# Nanobody mutations against a 4'-phosphopantetheinyl transferase

The surface covered by this nanobody joins a short helical stretch of the target to neighbouring strands and loops, mixing exposed hydrophobic side chains with serines, histidines and backbone groups. The target is a 4'-phosphopantetheinyl transferase superfamily protein from Cyclobacteriaceae. All structures and binding outcomes here come from prediction, and none is measured.

Target sequence: MKSFIGTDIESIERFQRLWTKKPHLLEKLFFSSELEKAKSSNHSAKHLTGLWCAKEAVLKAFAPVLELEVTLIEITKNPKGYPEAIIHHSEISSINYHLSISISHTGEMATATALVQILR

Starting nanobody: QVQLQESGGGLVQAGGSLRLSCAASGNISSSATMGWYRQAPGKERELVAGIVEGDRTFYADSVKGRFTISRDNAKNTVYLQMNSLKPEDTAVYYCAVRDYYGGTSVLTYPYWGQGTQVTVSS

Here is the predicted structure of the unmutated complex.
């Protein structure tokens, strides 16, 4: 079993500007399920920044194994409220893996970590 | 319930082109993921191309630059334009849809068509 880790950190202000000034770009970066969840949250830009960090963390964690496209990574939640991902890639089903994701925020920044464990 | 019907397969010479169509019956969300898979004799089924909401697409390396997936949501139809066909592209091509039922959180298994044969002669 090999394990790979990815992390990302991002300013919430960047996504606040996109949310306010360029909402059509958000539709190109996020899935409608992700945007609907953010719209229902208390702080939409904070929520989206966390999701973006998660996509980037997943992309980085997978980089030794598969070259992913960040906009084709869909962040979801399991019933216990933890983040998971649906990865849209031609080779993803040929890989036996476990993926773990964690997202954290301050008032100004969001960060995420992804752990990929490749199983034989 | 969703039913998928492929068409457009056939015999073509290497270098030629074919356009596959997959008509879906039933209610399919515009957010559904649709794709084309293929299976050659003695091989595992492999994803060829996929399209997600917002018309974002992804392809197997072996078909990039030659194949183009698209869809027409008004017709509930997904297409695969196959150009510069090679004998290695010979397979049964299947349409698949991953969708959600209305209401909450129910993920359905992918729906599959019956397949259409593509044969590329040298």
């Amino acid at each position: 079993m090999k394990s790979f880790i990815g992390t990302d950190i991002e300013s919430i202000e960047r996504f606040q500007r996109l949310w306010t000034k360029k909402p059509h770009l958000l539709e190109k970066l996020f899935f409608s399920s992700e945007l609907e969840k953010a719209k229902s949250s208390n702080h939409s830009a904070k929520h989206l920044t966390g999701l973006w960090c998660a996509k980037e963390a997943v992309l980085k964690a997978f980089a030794p194994v598969l070259e992913l496209e960040v906009t084709l990574i869909e962040i979801t939640k399991n019933p216990k409220g933890y983040p998971e991902a649906i990865i849209h890639h031609s080779e993803i089903s040929s890989i036996n893996y476990h993926l773990s994701i964690s997202i954290s925020h301050t008032g100004e920044m969001a960060t995420a970590t992804a752990l990929v464990q490749i199983l034989r | 319930q969703v039913q998928l019907q492929e068409s457009g397969g056939g015999l073509v010479q290497a270098g030629g082109s074919l356009r596959l169509s997959c008509a879906a019956s039933g209610n399919i969300s515009s957010s559904a993921t649709m794709g084309w898979y293929r299976q050659a004799p003695g091989k595992e089924r492999e994803l060829v191309a996929g399209i997600v909401e917002g018309d974002r697409t992804f392809y197997a390396d072996s078909v990039k630059g030659r194949f183009t997936i698209s869809r027409d949501n008004a017709k509930n139809t997904v297409y695969l334009q196959m150009n510069s066909l090679k004998p290695e592209d010979t397979a049964v091509y299947y349409c698949a849809v991953r969708d959600y039922y209305g209401g909450t959180s129910v993920l359905t298994y992918p729906y599959w068509g019956q397949g259409t044969q593509v044969t590329v002669s040298s």

Numbering runs sequentially along each chain, without an antibody scheme, and residues belong to the binder unless marked as the target's. Each step mutates the template, the best design so far.

## CDR2 and the surface around target F31

The first step is R56I. R56 lies against target F31 and hydrogen-bonds to the backbone of target T71. In a word, the prediction is worse, and by a wide margin. No reliable pose emerges, perhaps because isoleucine has neither arginine's reach nor its hydrogen-bond donors.

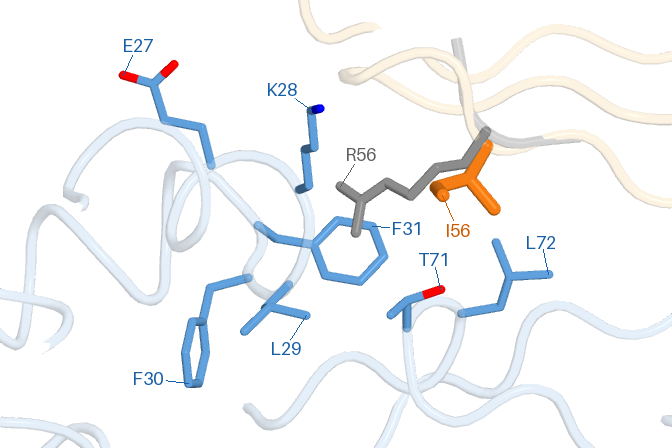
R56I laid onto the earlier pose near target F31 and T71, with the old side chain gray, the new one orange and target residues blue. Dashes in these pictures mark polar contacts in a single prediction; the discussion ignores those that don't recur across predictions.

Next comes E53F+Y59N+R98K. E53 contacts target F31 and S32, hydrogen-bonding to the serine's side chain and backbone; Y59 grazes target S90, and R98 grazes target I86 and H88. Computationally, this variant compares very unfavorably with the template. It cannot be placed with confidence. Phenylalanine cannot make E53's hydrogen bonds, although any of the mutations could be responsible.

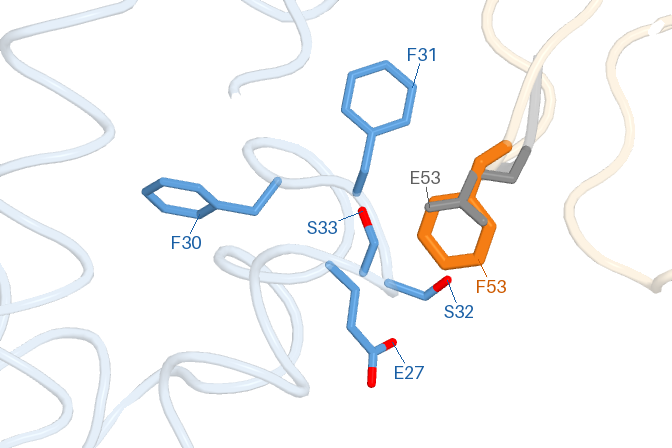
E53F laid onto the earlier pose beside target F31 and S32.

E53N changes the same S32-binding glutamate alone. The predicted verdict is a severely impaired binder, with no dependable pose. Asparagine is polar but shorter and uncharged, which suggests that bonding to the target serine needs a carboxylate at the right distance.

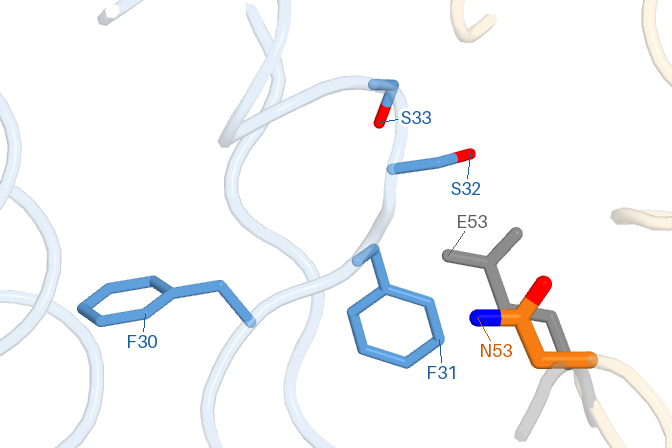
E53N laid onto the earlier pose beside target F31 and S32.

F58W enlarges a ring that rests against target L72, H88 and H89. In the model, it strongly disfavors binding. The position of the binder becomes uncertain, possibly because the indole is too large for this site.

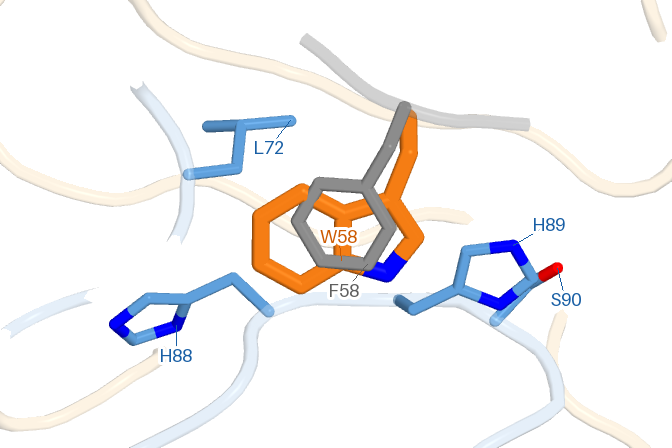
F58W with target L72, H88, H89 and S90.

R56Y puts an aromatic ring in place of the arginine bonded to the target T71 backbone. It makes predicted binding much weaker, and no convincing complex forms. As with isoleucine, bulk seems unable to replace a flexible, charged hydrogen-bond donor.

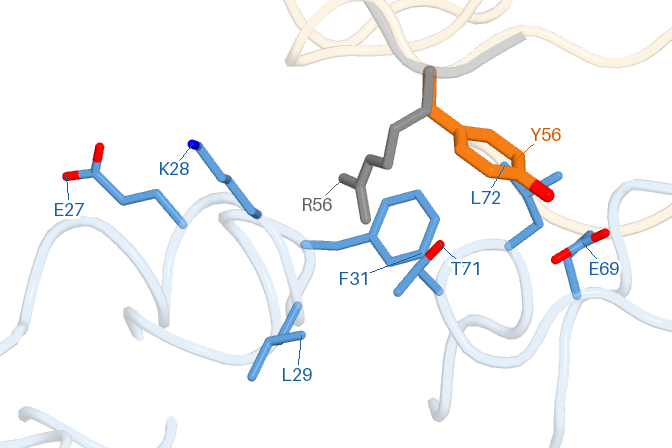
R56Y laid onto the earlier pose near target F31, T71 and L72.

V52Q alters a valine nestled against target F31 and H88. Computed affinity turns out far lower. The pose is unresolved, and a longer, polar side chain probably fits poorly against these rings.

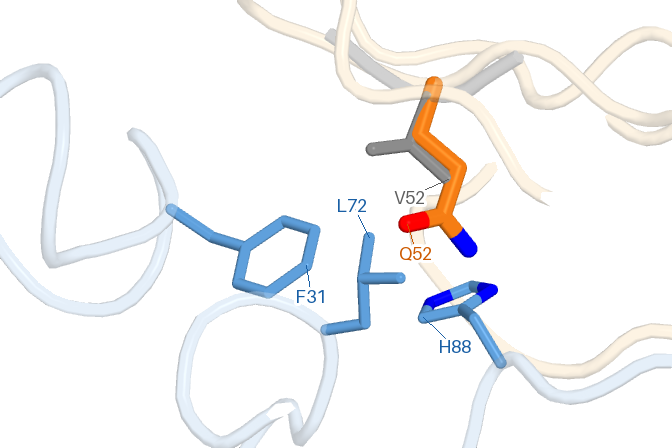
V52Q laid onto the earlier pose among target F31, L72 and H88.

## The rim of the interface and the CDR loops

G54R adds a side chain where glycine makes no consistent contact. Put simply, the prediction is better. R54 lies along target E27 and forms a salt bridge with it, so positive charge near this acidic edge plausibly helps. The mutation enters the template.

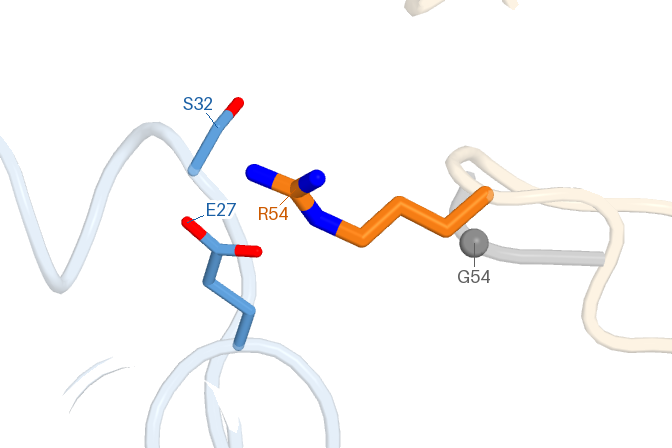
G54R with target E27 and S32.

Y100R replaces a CDR3 tyrosine that leans on target S33. The modelled variant compares favorably with the template and replaces it. R100 forms a salt bridge with target E74, while S105 gains contact with target T76. Either the charge pairing or a better-seated loop could explain the gain.

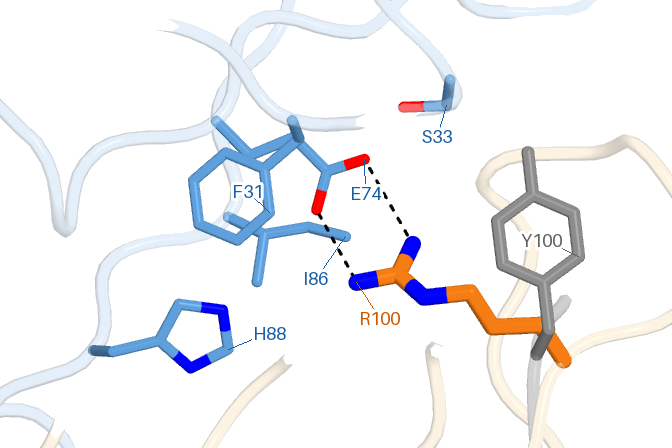
Y100R with target S33, E74, I86 and H88.

V52Y tests a large ring in place of the valine against target F31 and H88. The computed verdict is a greatly impaired binder. No pose is trustworthy, and together with V52Q this points to a space suited to a small nonpolar residue.

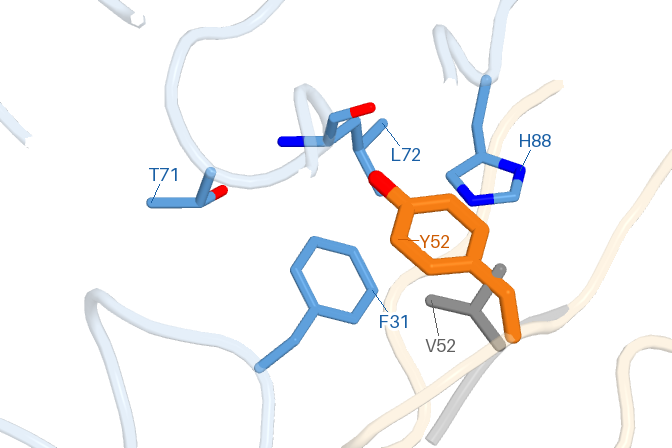
V52Y laid onto the earlier pose among target F31, L72 and H88.

In S31I+G102Y+T104G, S31 of CDR1 only brushes target S32, while G102 and T104 have no lasting contact. The combination is predicted to favor binding and becomes the template. The pose shifts, and the G104 backbone hydrogen-bonds to target T76, though neither I31 nor Y102 makes steady contact. V52 gains target L72, F58 gains target S90, and R98 settles against target I86. Lost are R100's salt bridge, R56's contact with target L72, and R54's hydrogen bond to the target E27 backbone. Glycine may let CDR3 approach more closely, but no single mutation can be credited.

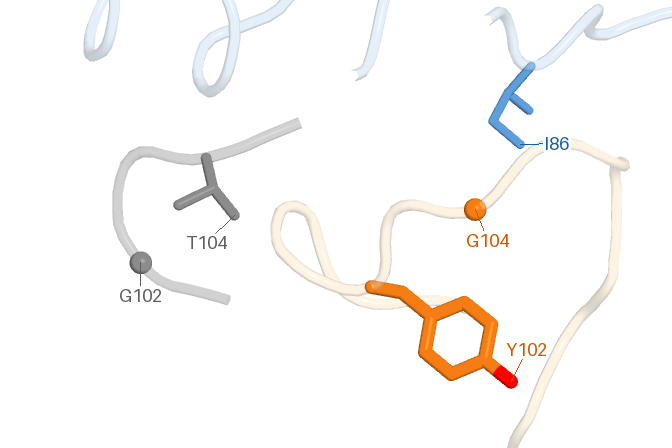
T104G and G102Y near target I86, with the old binder laid onto the new pose.

V52Q+R56K+Y101H spans CDR2 and CDR3. V52 now touches target F31, L72 and H88, R56 hydrogen-bonds to the target K28 backbone, and Y101 contacts and hydrogen-bonds to target E36. Together the mutations make modelled binding much weaker, leaving no credible pose. V52Q was damaging alone on an earlier template and may suffice here.

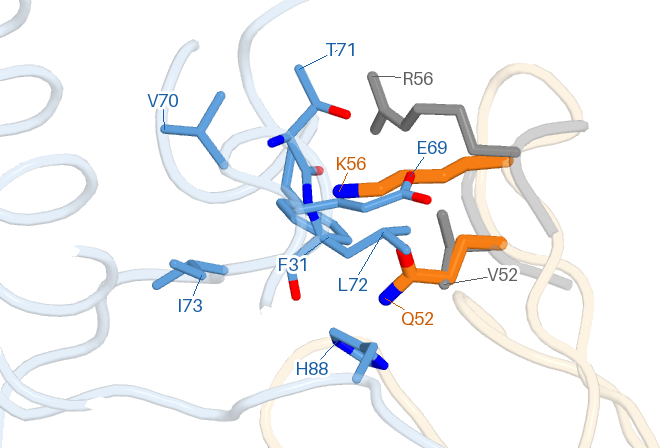
V52Q and R56K laid onto the earlier pose near target F31, T71, L72 and H88.

## CDR2 and CDR3 along the target's strands and loops

Y101M+S105N+L107F changes the tyrosine bonded to target E36, a serine against target E84, and a leucine against target I86, H88 and I92. Predicted affinity comes out far lower. In a shifted pose, M101 loses contact, the N105 backbone bonds to target Y97, F107 meets target S93, and G104 loses its bond to target T76. CDR3 appears displaced, though the cause cannot be assigned to one mutation.

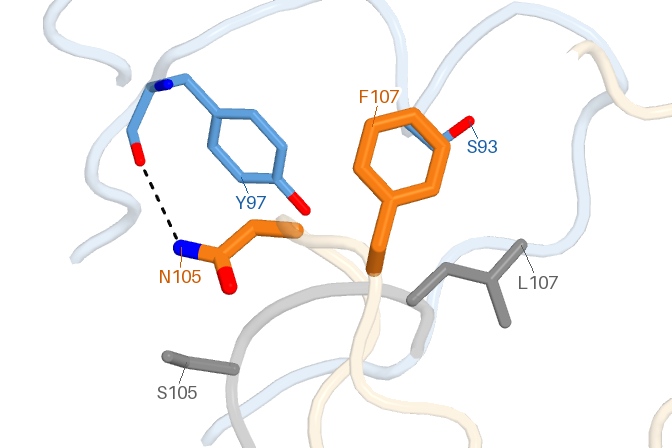
L107F and S105N near target S93 and Y97, with the old binder laid onto the new pose.

R54K shortens the side chain salt-bridged to target E27 while keeping its charge. In a word, the prediction is neutral, and the template keeps R54. K54 makes no persistent contact, while R56 trades the backbone of target K28 for those of target E27, F30 and T71. The salt bridge thus seems dispensable, perhaps because R56 compensates or nearby positive charge is enough.

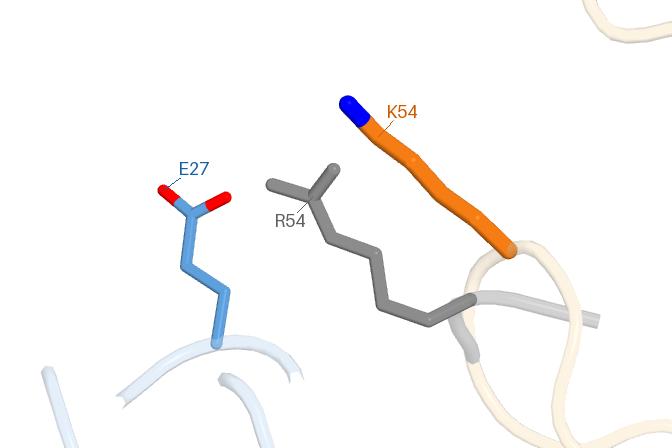
R54K with target E27.

In T57N+F58H+S105Q, T57 skims target L72, F58 contacts target L72, H88, H89 and S90, and S105 touches target E84. Computationally, the variant compares unfavorably with the template. N57 still skims the leucine, H58 keeps the ring's contacts and adds hydrogen bonds to target S90, and Q105 bonds to target E84. However, Y59 loses its backbone bond to target S90, and D61 gains one to target E91, bringing like charges together. That repulsion, or the more polar ring, may outweigh the added bonds.

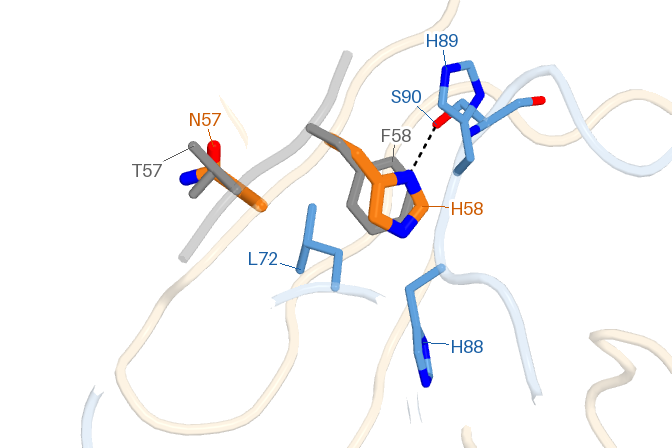
F58H and T57N with target L72, H88, H89 and S90.

L107F is now tried alone, replacing the leucine against target I86, H88 and I92. The modelled verdict is a badly impaired binder. F107 holds no steady contact and V52 loses target L72, although R98 gains a salt bridge with target E74. The rigid ring probably cannot fit where leucine does.

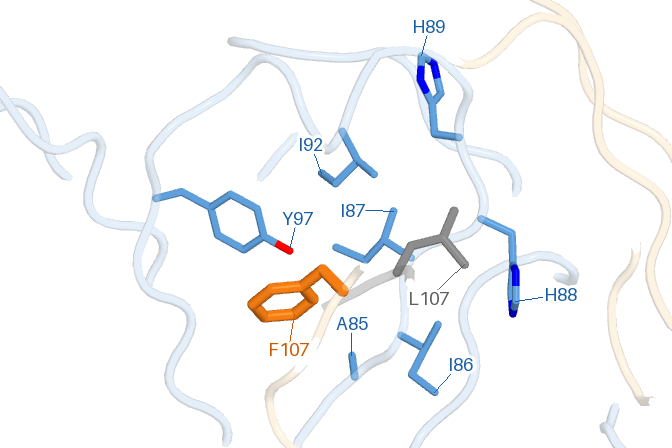
L107F with target I86, H88, I92 and Y97.

E53L puts a hydrophobic side chain where glutamate touches target F31 and bonds to target S32. It is predicted to disfavor binding heavily, and no pose can be assigned with confidence. Leucine could still cover the phenylalanine, so the missing carboxylate is the likelier cause, consistent with E53N.

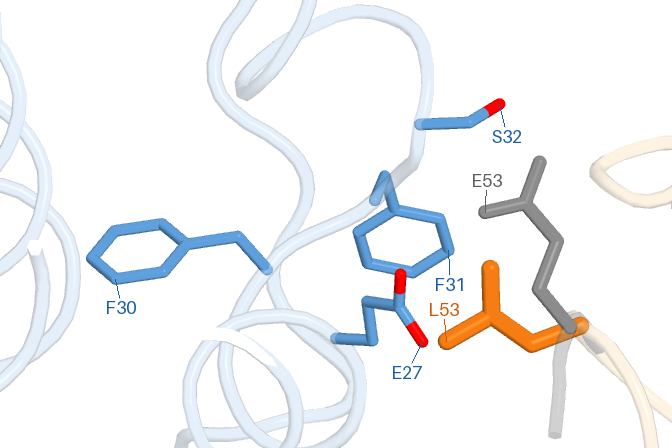
E53L laid onto the earlier pose beside target F31 and S32.

G104A+S105D+L107H alters the glycine bonded to target T76, the serine on target E84 and the leucine on target I86, H88 and I92. It makes computed binding much weaker. A104 only grazes target E84 and A85, D105 grazes target Y97 and H98, and H107 retains just target I92. R56 gains a bond to the target T71 backbone, but V52 loses target L72 and Y101 its bond to target E36. Reduced loop flexibility, an acid near target E84 and lost hydrophobic contact could each contribute.

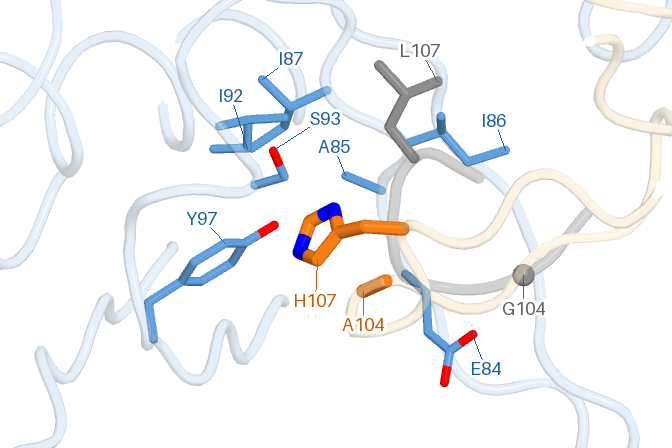
L107H and G104A with target E84, A85, I86 and I92.

R98G removes the side chain lying against target I86. Expected affinity turns out far lower. G98 makes no stable contact, V52 loses target L72, and Y101 loses its bond to target E36. R56 switches from the target K28 backbone to that of T71, and R100 regains target E74. Such scattered changes suggest that R98 also supports the shape of CDR3.

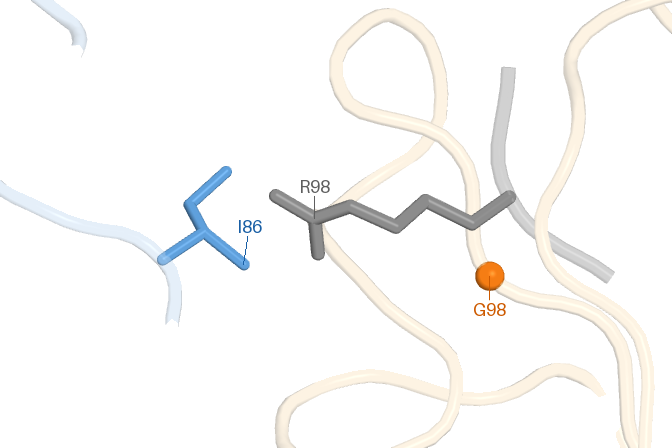
R98G with target I86.

## The resulting interface

The best design carries S31I+G54R+Y100R+G102Y+T104G. It is predicted to bind far better than the starting nanobody, with a confidently modelled interface.

Final nanobody: QVQLQESGGGLVQAGGSLRLSCAASGNISSIATMGWYRQAPGKERELVAGIVERDRTFYADSVKGRFTISRDNAKNTVYLQMNSLKPEDTAVYYCAVRDRYYGGSVLTYPYWGQGTQVTVSS

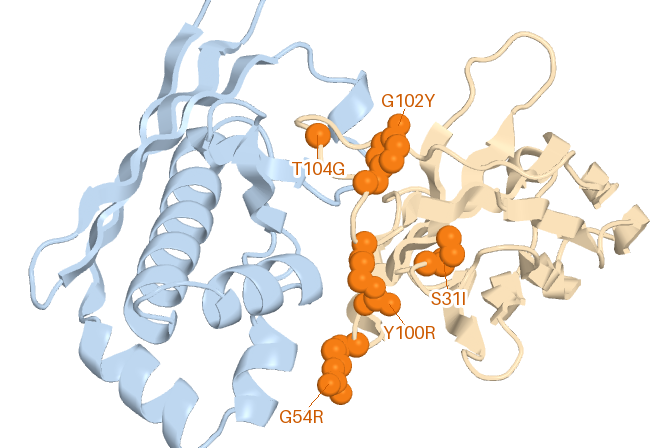
The whole final complex, with the target pale blue, the binder pale orange and the side chains that differ from the start as orange spheres.

The predictions favor a closely fitted hydrophobic centre: a small valine at 52 against target F31, L72 and H88, phenylalanine at 58 against the target's L72 and H88–S90 loop, and leucine at 107 against target I86, H88 and I92. Around it, they favor glutamate at 53 for target S32, arginine at 56 for the target backbone, and arginine at 98 over target I86.

At the rim, either arginine or lysine suits 54, and arginine suits 100, which finally hydrogen-bonds to target S32. Tyrosine at 101 for target E36 and glycine at 104 for target T76 are also supported, though only by combined mutations.

The predictions argue against larger rings or polar replacements in the centre, and against removing the charged side chains at 53, 56 and 98. Extra hydrogen bonds or salt bridges do not appear to repay a disturbed central fit.